The binder covered a largely helical surface on a bacterial restriction endonuclease subunit S: a long helix lined with hydrophobic side chains, a neighbouring helix and the edge of a strand. This 76-residue minibinder lay against it with two helices and their connecting loop. All structures here were modelled, so every effect on binding should be read as a prediction rather than a measurement.

Target sequence: MSSIKTTEWKVFYLKDLFLPIRGKRLTINDRKKGNIPFITAGENNNGVSDYIDNDVIIYKDKITIDMFCNCFYQPYNFACDDNIIVLDEIDITKNISPFVKLFIVSIISQDKYRFEYGRQYRIKNFNTHQIKLPSTKHGIPDWKFMEDYIKSLKNQIQSLYKNSLETINLTINS

Starting binder, the first reference for comparison: MKKKRKDKKERRKKLRKKYRKQPKKLVKKVKKALKKLEKIIKSGTLDFEETRKLIRKLESLLSELEELKEILKILR

The predicted pose of the binder on its target:
């Protein structure tokens, strides 16, 4: 993927792009089994540790950051524990696509190394968190560049996956 | 003269024996890389550098496998 480098990268505060919403505690003993993914802190399974049916606040299609700075795009309806920050869209981000959200997730995730062993990611960290994003000539995030980049990468992956399976088949069958 | 012809044939047999198992090794590596790529596709997160490295590795493995198939065809 040789990208066209026509866009400049600039620093943005996360707080200028999203509003942070802290989840609400729901202990394992209080959880009712159901179909709603429940997000807790951890690297595995996109942060999904349970499926619940509790009458709690439900979020839809949001980015989550846990206390270890594990960052995920949650492309469904979900609930989350109190050590999860949900990134709520504001005017500048209200129309960003799932592809742009995944790009932003990838950038935020590059900072995970700062939060190992007893150093937790909390609202205060969110309030000072800076990320570099592709920028337009007007100094705002270049949503189109981010979307095209992710689409192009996913298309490349899909094509490569198909070619690999075909090559394996031809090798095995000759 | 005849000695040289016989040595050439013997060398071909040695090379063919050396390379006959290598396609299976490469297929294993390709399958391992595909499993990693599948996890990346299903995940709600993405490491750009890790993904690019994996793509390049898989492309290299496929190219190596194609090259090896041509060598074995010539040594037939």
């Amino acid at each position: 993927m040789s990208s066209i480098k026509t866009t400049e990268w600039k620093v943005f505060y996360l707080k200028d792009l999203f509003l942070p919403i802290r989840g609400k505690r729901l202990t394992i003993n209080d959880r009712k089994k159901g179909n709603i993914p429940f997000i807790t802190a951890g690297e595995n399974n996109n942060g999904v540790s349970d499926y619940i049916d509790n009458d709690v606040i439900i979020y839809k299609d949001k980015i989550t950051i846990d206390m270890f700075c594990n960052c995920f795009y949650q492309p469904y309806n979900f609930a989350c524990d109190d050590n999860i920050i949900v990134l709520d869209e504001i005017d500048i981000t209200k129309n960003i696509s799932p592809f742009v959200k995944l790009f932003i997730v990838s950038i935020i995730s590059q900072d995970k190394y700062r939060f190992e062993y007893g150093r937790q990611y909390r609202i205060k960290n969110f309030n000072t968190h800076q990320i570099k994003l592709p920028s337009t000539k007007h100094g705002i995030p270049d949503w189109k560049f981010m979307e095209d980049y992710i689409k192009s990468l996913k298309n490349q992956i899909q094509s490569l996956y198909k070619n690999s399976l075909e090559t394996i088949n031809l090798t095995i069958n000759s | 003269m005849k000695k040289k012809r016989k040595d050439k044939k013997e060398r071909r047999k040695k090379l063919r024996k050396k390379y006959r198992k290598q396609p299976k090794k490469l297929v294993k590596k390709v399958k391992k890389a595909l499993k990693k790529l599948e996890k990346i596709i299903k995940s709600g997160t993405l490491d750009f550098e890790e993904t690019r490295k994996l793509i390049r590795k898989l492309e290299s493995l496929l190219s190596e496998l194609e090259e090896l198939k041509e060598i074995l065809k010539i040594l037939r």

Step 1 made the binder mutations Leu34→Met and Lys73→Arg. Leu34, in the first helix, had rested against target Tyr161 and Ser164, while Lys73 had no lasting partner. Predicted affinity increased, and this became the reference. Met34 kept both contacts and added target Leu165, whereas Arg73 stayed free, suggesting that methionine's longer, flexible side chain helped.

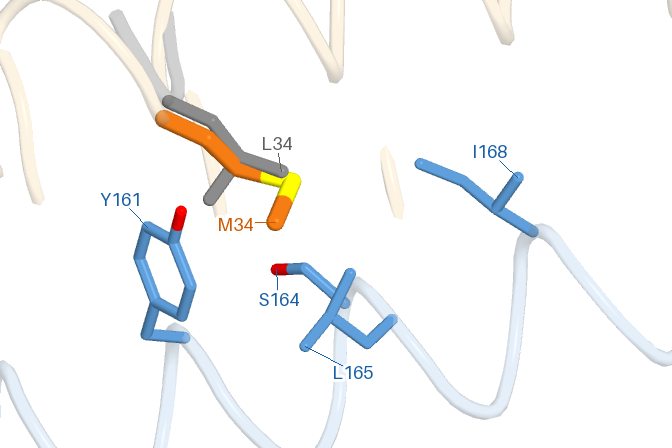
Leu34→Met beside target Tyr161, Ser164 and Leu165, with the old side chain gray, the new one orange and target residues blue. Throughout, dashed lines are the polar contacts of just the one model drawn; a bond that most other predictions lack is treated as absent in the text.

Step 2 combined Ser43→Thr, Glu66→Asp and Lys69→Asp. Ser43, in the loop, had grazed target Asn46 and Leu102; on the second helix, Glu66 had brushed target Thr167 and Lys69 had leaned on Thr171. The predicted loss was large. Asp69 left target Thr171 and Thr43 left Leu102, so lost packing may have contributed.

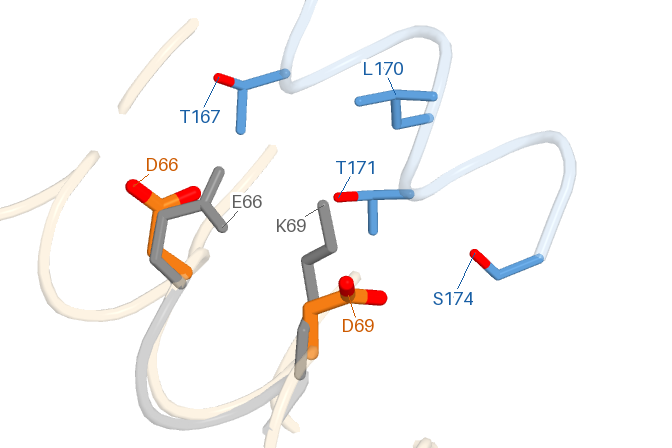
Lys69→Asp and Glu66→Asp near target Thr167, Thr171 and Ser174.

Step 3 tried Ile41→Leu, Thr45→Lys and Thr51→Ala. Ile41 had touched target Ile157, and Thr51 target Leu153; Thr45 had met target Phe72 and hydrogen-bonded to Ser109 and the Cys71 backbone. Predicted affinity hardly moved, and the reference stayed. Leu41 added target Lys154 and Gln158, and Lys45 reached Val105, perhaps offsetting the lost hydrogen bonds and alanine's thinner contact.

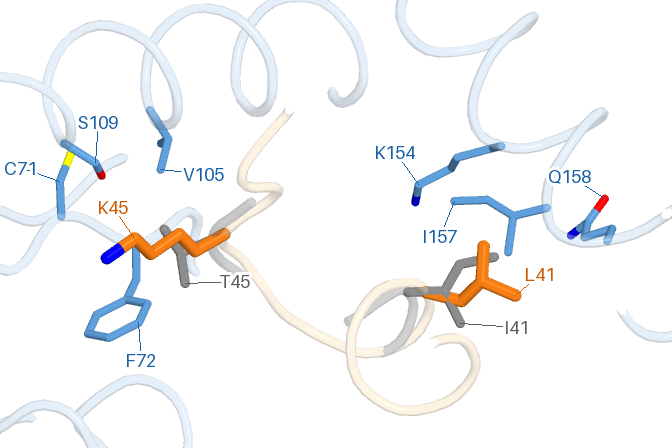
Thr45→Lys and Ile41→Leu with target Phe72, Val105, Lys154 and Ile157.

Step 4 paired Met34→His with Glu66→Lys. Met34 had covered target Tyr161, Ser164 and Leu165, and Glu66 had skimmed Thr167. The variant was predicted to bind more weakly. His34 kept its neighbours, reached target Ile168 and hydrogen-bonded to Ser164, but Lys66 had no steady partner and some packing elsewhere disappeared. A polar ring may have suited this greasy patch less well.

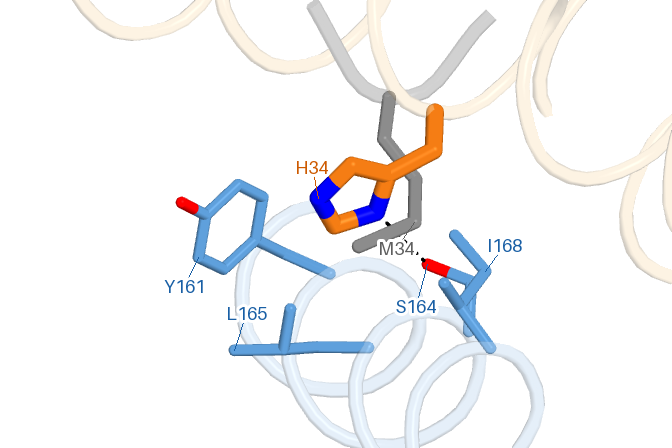
Met34→His among target Tyr161, Ser164, Leu165 and Ile168.

Step 5 introduced Leu46→Ile, Phe48→Met and Leu62→Ile. Leu46 had contacted target Leu102 and Ser106; Phe48 had nestled among target Phe103, Ser106, Tyr149 and Ile150; Leu62 had covered target Ser164 and Thr167. The prediction was essentially level, and nothing was kept. Contacts with target Leu102 and Ile150 lapsed, but the others at these positions survived, suggesting tolerance for similar hydrophobic side chains.

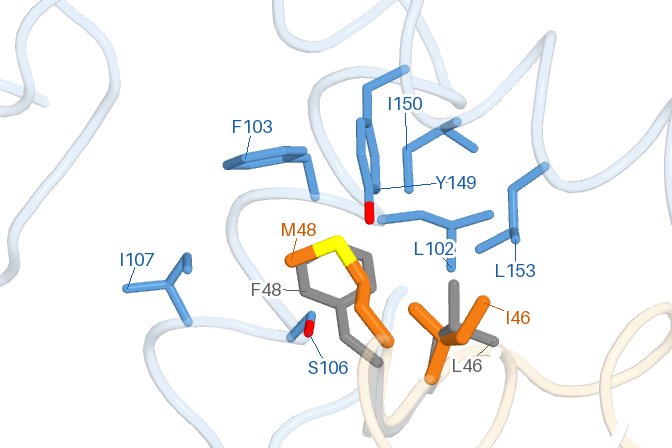
Phe48→Met and Leu46→Ile beside target Leu102, Phe103, Ser106 and Tyr149.

Step 6 made Leu37→Glu and Phe48→Trp, replacing a leucine on target Ile157 and the ring between target Phe103 and Tyr149. Predicted affinity fell sharply. The binder could not be placed reliably, leaving no contacts to interpret. Charge beside a hydrophobic surface or an oversized ring could have been responsible.

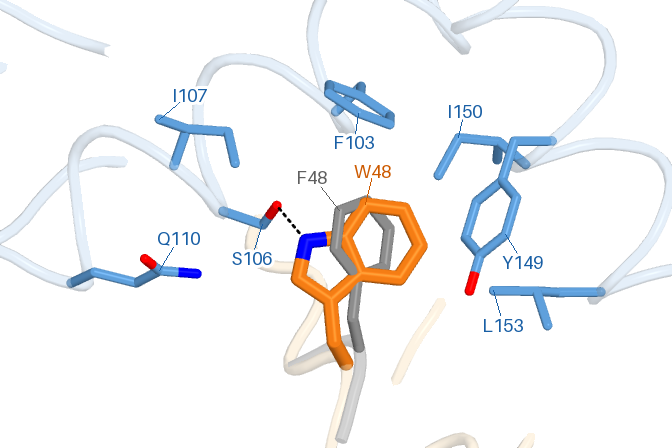
Phe48→Trp with target Phe103, Ser106, Tyr149 and Ile150.

In step 7, Ser43→Leu and Leu62→Ala altered the light loop contact with target Asn46 and Leu102 and the packing against target Ser164 and Thr167. This design came out far behind in the prediction. No dependable binding arrangement emerged; alanine may have left a gap, or leucine may have disturbed the loop.

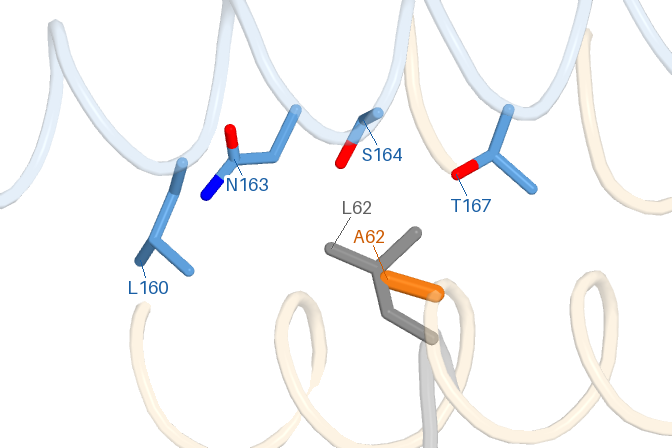
Leu62→Ala facing target Leu160, Asn163, Ser164 and Thr167.

Step 8 tested Val30→Leu and Lys69→Ile, whose predecessors had touched target Ile168 and Thr171, respectively. Predicted affinity was about the same, so the reference stood. Leu30 added target Ser164, and Ile69 held Thr171, suggesting that this contact needed no positive charge.

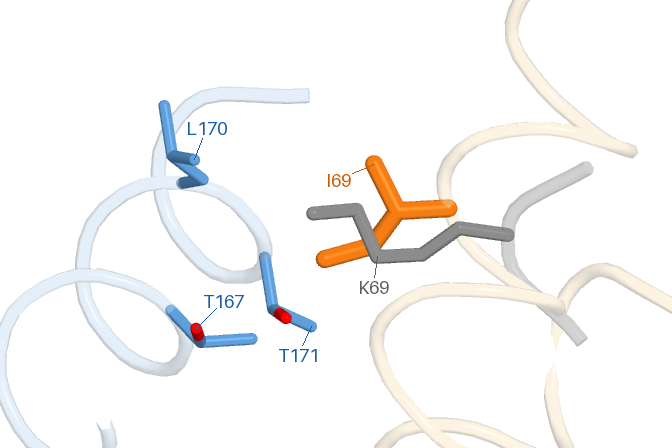
Lys69→Ile near target Thr167, Leu170 and Thr171.

Step 9 brought Glu38→Phe, Ser43→Leu and Thr45→Leu. Glu38 had hydrogen-bonded to target Tyr161, and Thr45 to target Cys71 and Ser109, while Ser43 had made only glancing contacts. A large predicted loss followed. Phe38 lay against target Tyr161, but neither leucine found a steady partner, and binder Gly44 lost its backbone bonds to target Asn46 and Tyr73. The more hydrophobic loop had apparently slipped from its site.

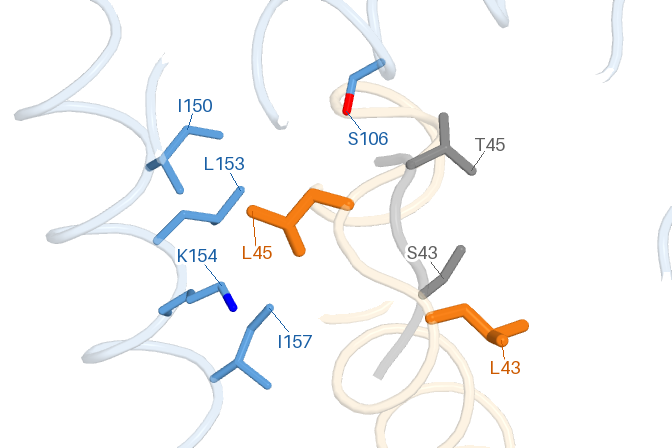
Thr45→Leu and Ser43→Leu, with the old binder overlaid on the new pose, near target Ser106, Ile150, Leu153, Lys154 and Ile157.

Step 10 changed the second helix with Ile55→Phe, Leu62→Gly and Lys69→Gln. Ile55 had met target Gln156, Ile157 and Leu160; Leu62 and Lys69 had continued along target Ser164, Thr167 and Thr171. Predicted affinity was much lower. The modelled placement was too uncertain to explain why, though glycine removes side-chain packing and tends to destabilize helices.

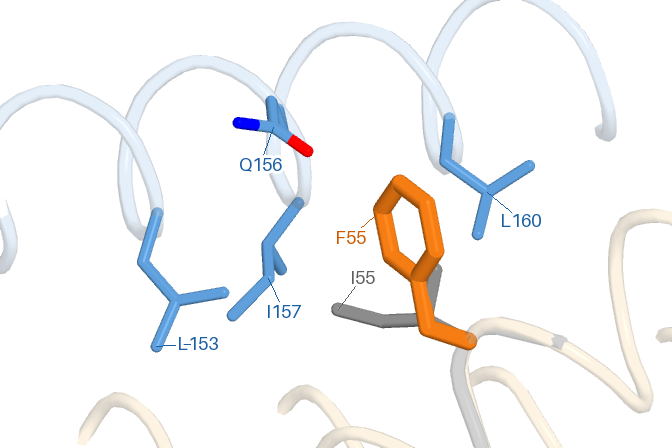
Ile55→Phe beside target Leu153, Gln156, Ile157 and Leu160.

Step 11 joined Val27→Phe with Leu62→His. Val27 had sat on target Ile168 and Thr171, and Leu62 on target Ser164 and Thr167. The pair was predicted to bind far more weakly. His62 hydrogen-bonded to target Ser164 but left Thr167, Phe27 shifted toward target Leu165, and binder Val30 and Lys31 lost target Ile168. Either ring may have upset the fit between helices.

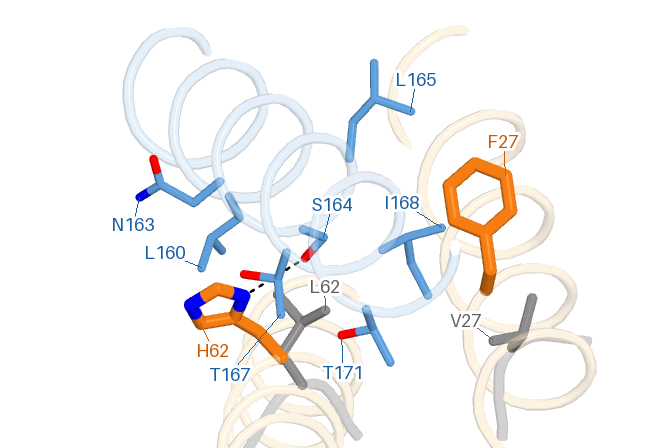
Leu62→His and Val27→Phe along target Ser164, Leu165, Thr167 and Ile168.

Step 12 combined Pro23→Glu, Ile41→Leu and Glu66→Lys. Ile41 had pressed on target Ile157, while Pro23 and Glu66 had only skimmed target Thr171 and Thr167. The design came out ahead in the prediction and became the reference. Leu41 added target Lys154, Lys66 settled against Thr167, and Glu23 had no steady partner. Better packing or removing a helical proline may have helped, but Leu41 and Lys66 had each appeared before without a gain, so credit remained uncertain.

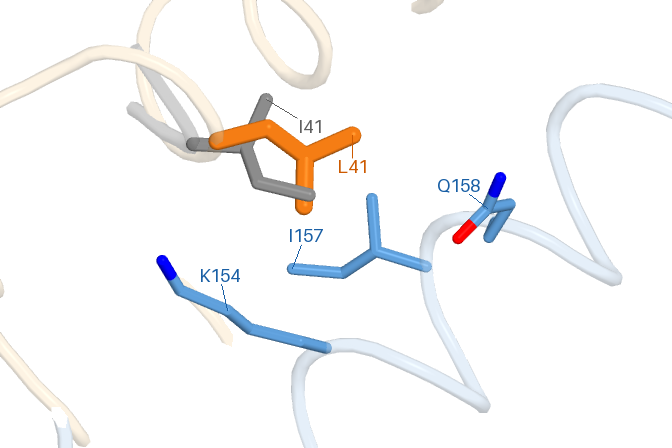
Ile41→Leu beside target Lys154, Ile157 and Gln158.

Step 13 made Leu41→Asp and Glu59→Tyr, where Leu41 had touched target Lys154 and Ile157, and Glu59 target Leu160. Predicted affinity barely changed, and neither was retained. Tyr59 stayed on target Leu160, while Asp41 formed a salt bridge with target Lys154, possibly compensating for its smaller hydrophobic surface.

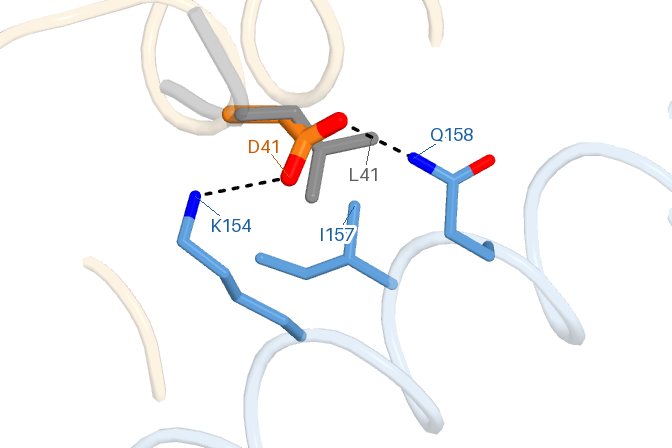
Leu41→Asp with target Lys154, Ile157 and Gln158.

Step 14 tried Arg52→Glu and Glu70→Ile. Arg52 had grazed target Ser3 and Tyr149; Glu70 had no regular partner. The prediction was roughly a tie, leaving the reference in place. Glu52 hydrogen-bonded to target Tyr149 and Ile70 remained free, consistent with both positions being peripheral.

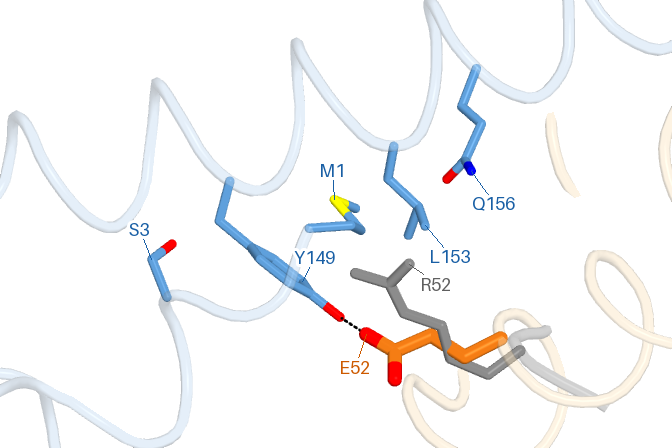
Arg52→Glu near target Ser3, Tyr149 and Leu153.

In step 15, Glu49→Tyr replaced a residue without steady contacts, and Arg76→Asp one that had brushed target Ser174. There was no clear predicted gain or loss, and both were dropped. Tyr49 reached target Ser106, Ile107 and Gln110, but binder Gly44 lost its backbone bonds, perhaps cancelling the benefit.

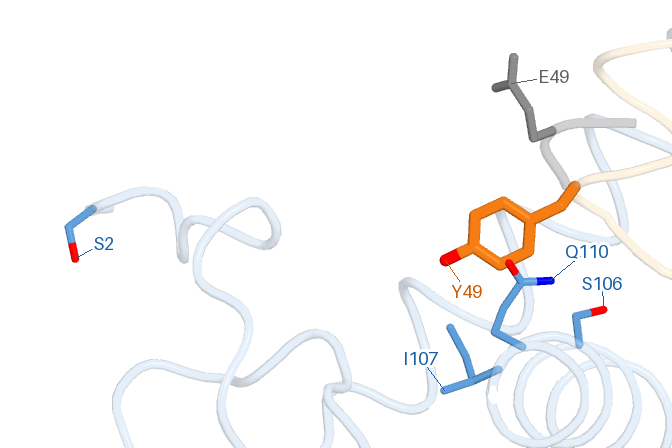
Glu49→Tyr beside target Ser106, Ile107 and Gln110.

Step 16 introduced Leu37→Ala, Thr45→Lys and Lys69→Ile. Leu37 had touched target Ile157, and Thr45 target Cys71 and Phe72; in this reference, Lys69 had hydrogen-bonded to the backbone of target Ile168 and Leu170. Predicted affinity was higher, and all three were kept. Ala37 made only light contact, Lys45 lay across target Phe72 and Val105, and Ile69 met target Thr171. Binder Arg20, Glu23 and Val30 also gained contacts. Since Lys45 and Ile69 had earlier appeared in neutral combinations, the gain may have reflected a joint adjustment of the fit.

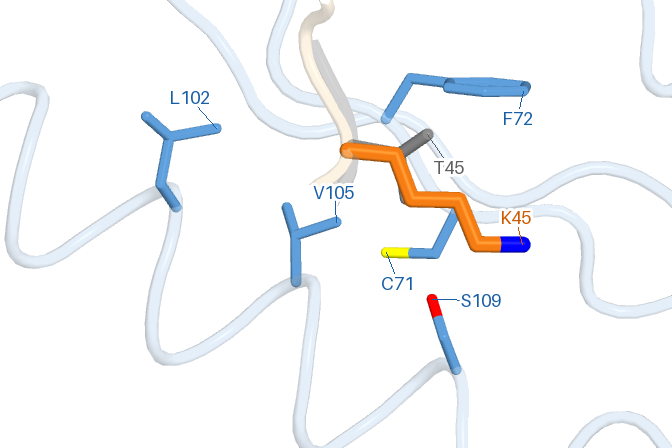
Thr45→Lys among target Cys71, Phe72, Val105 and Ser109.

That design was the best overall and was predicted to bind far more tightly than the start. It carried Pro23→Glu, Leu34→Met, Leu37→Ala, Ile41→Leu, Thr45→Lys, Glu66→Lys, Lys69→Ile and Lys73→Arg.

Final sequence: MKKKRKDKKERRKKLRKKYRKQEKKLVKKVKKAMKKAEKILKSGKLDFEETRKLIRKLESLLSELKELIEILRILR

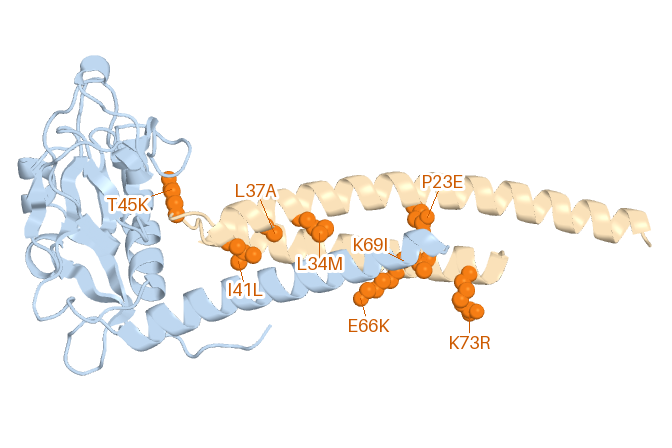
The final complex, with the target pale blue, the binder pale orange and side chains differing from the start as orange spheres.

The predictions favored hydrophobic side chains along the target's long helix from Leu153 to Thr171, supplied by binder Val27, Val30, Met34, Leu41, Ile55, Leu58, Leu62, Leu65 and Ile69. Binder Phe48 bridged target Phe103 and Tyr149, with methionine tolerated there, as was aspartate at position 41 beside target Lys154. In the binder's loop, the favored arrangement had backbone hydrogen bonds from Gly44 and Leu46, with threonine or lysine at position 45.

Mutations always came in groups, so the warnings were tentative. The predictions disfavored binders that replaced Ser43, exchanged the branched aliphatic side chain at 62 for a tiny or polar one, or paired glutamate at 37 with tryptophan at 48. They also gave no advantage to new contacts that came at the cost of the loop's backbone bonds.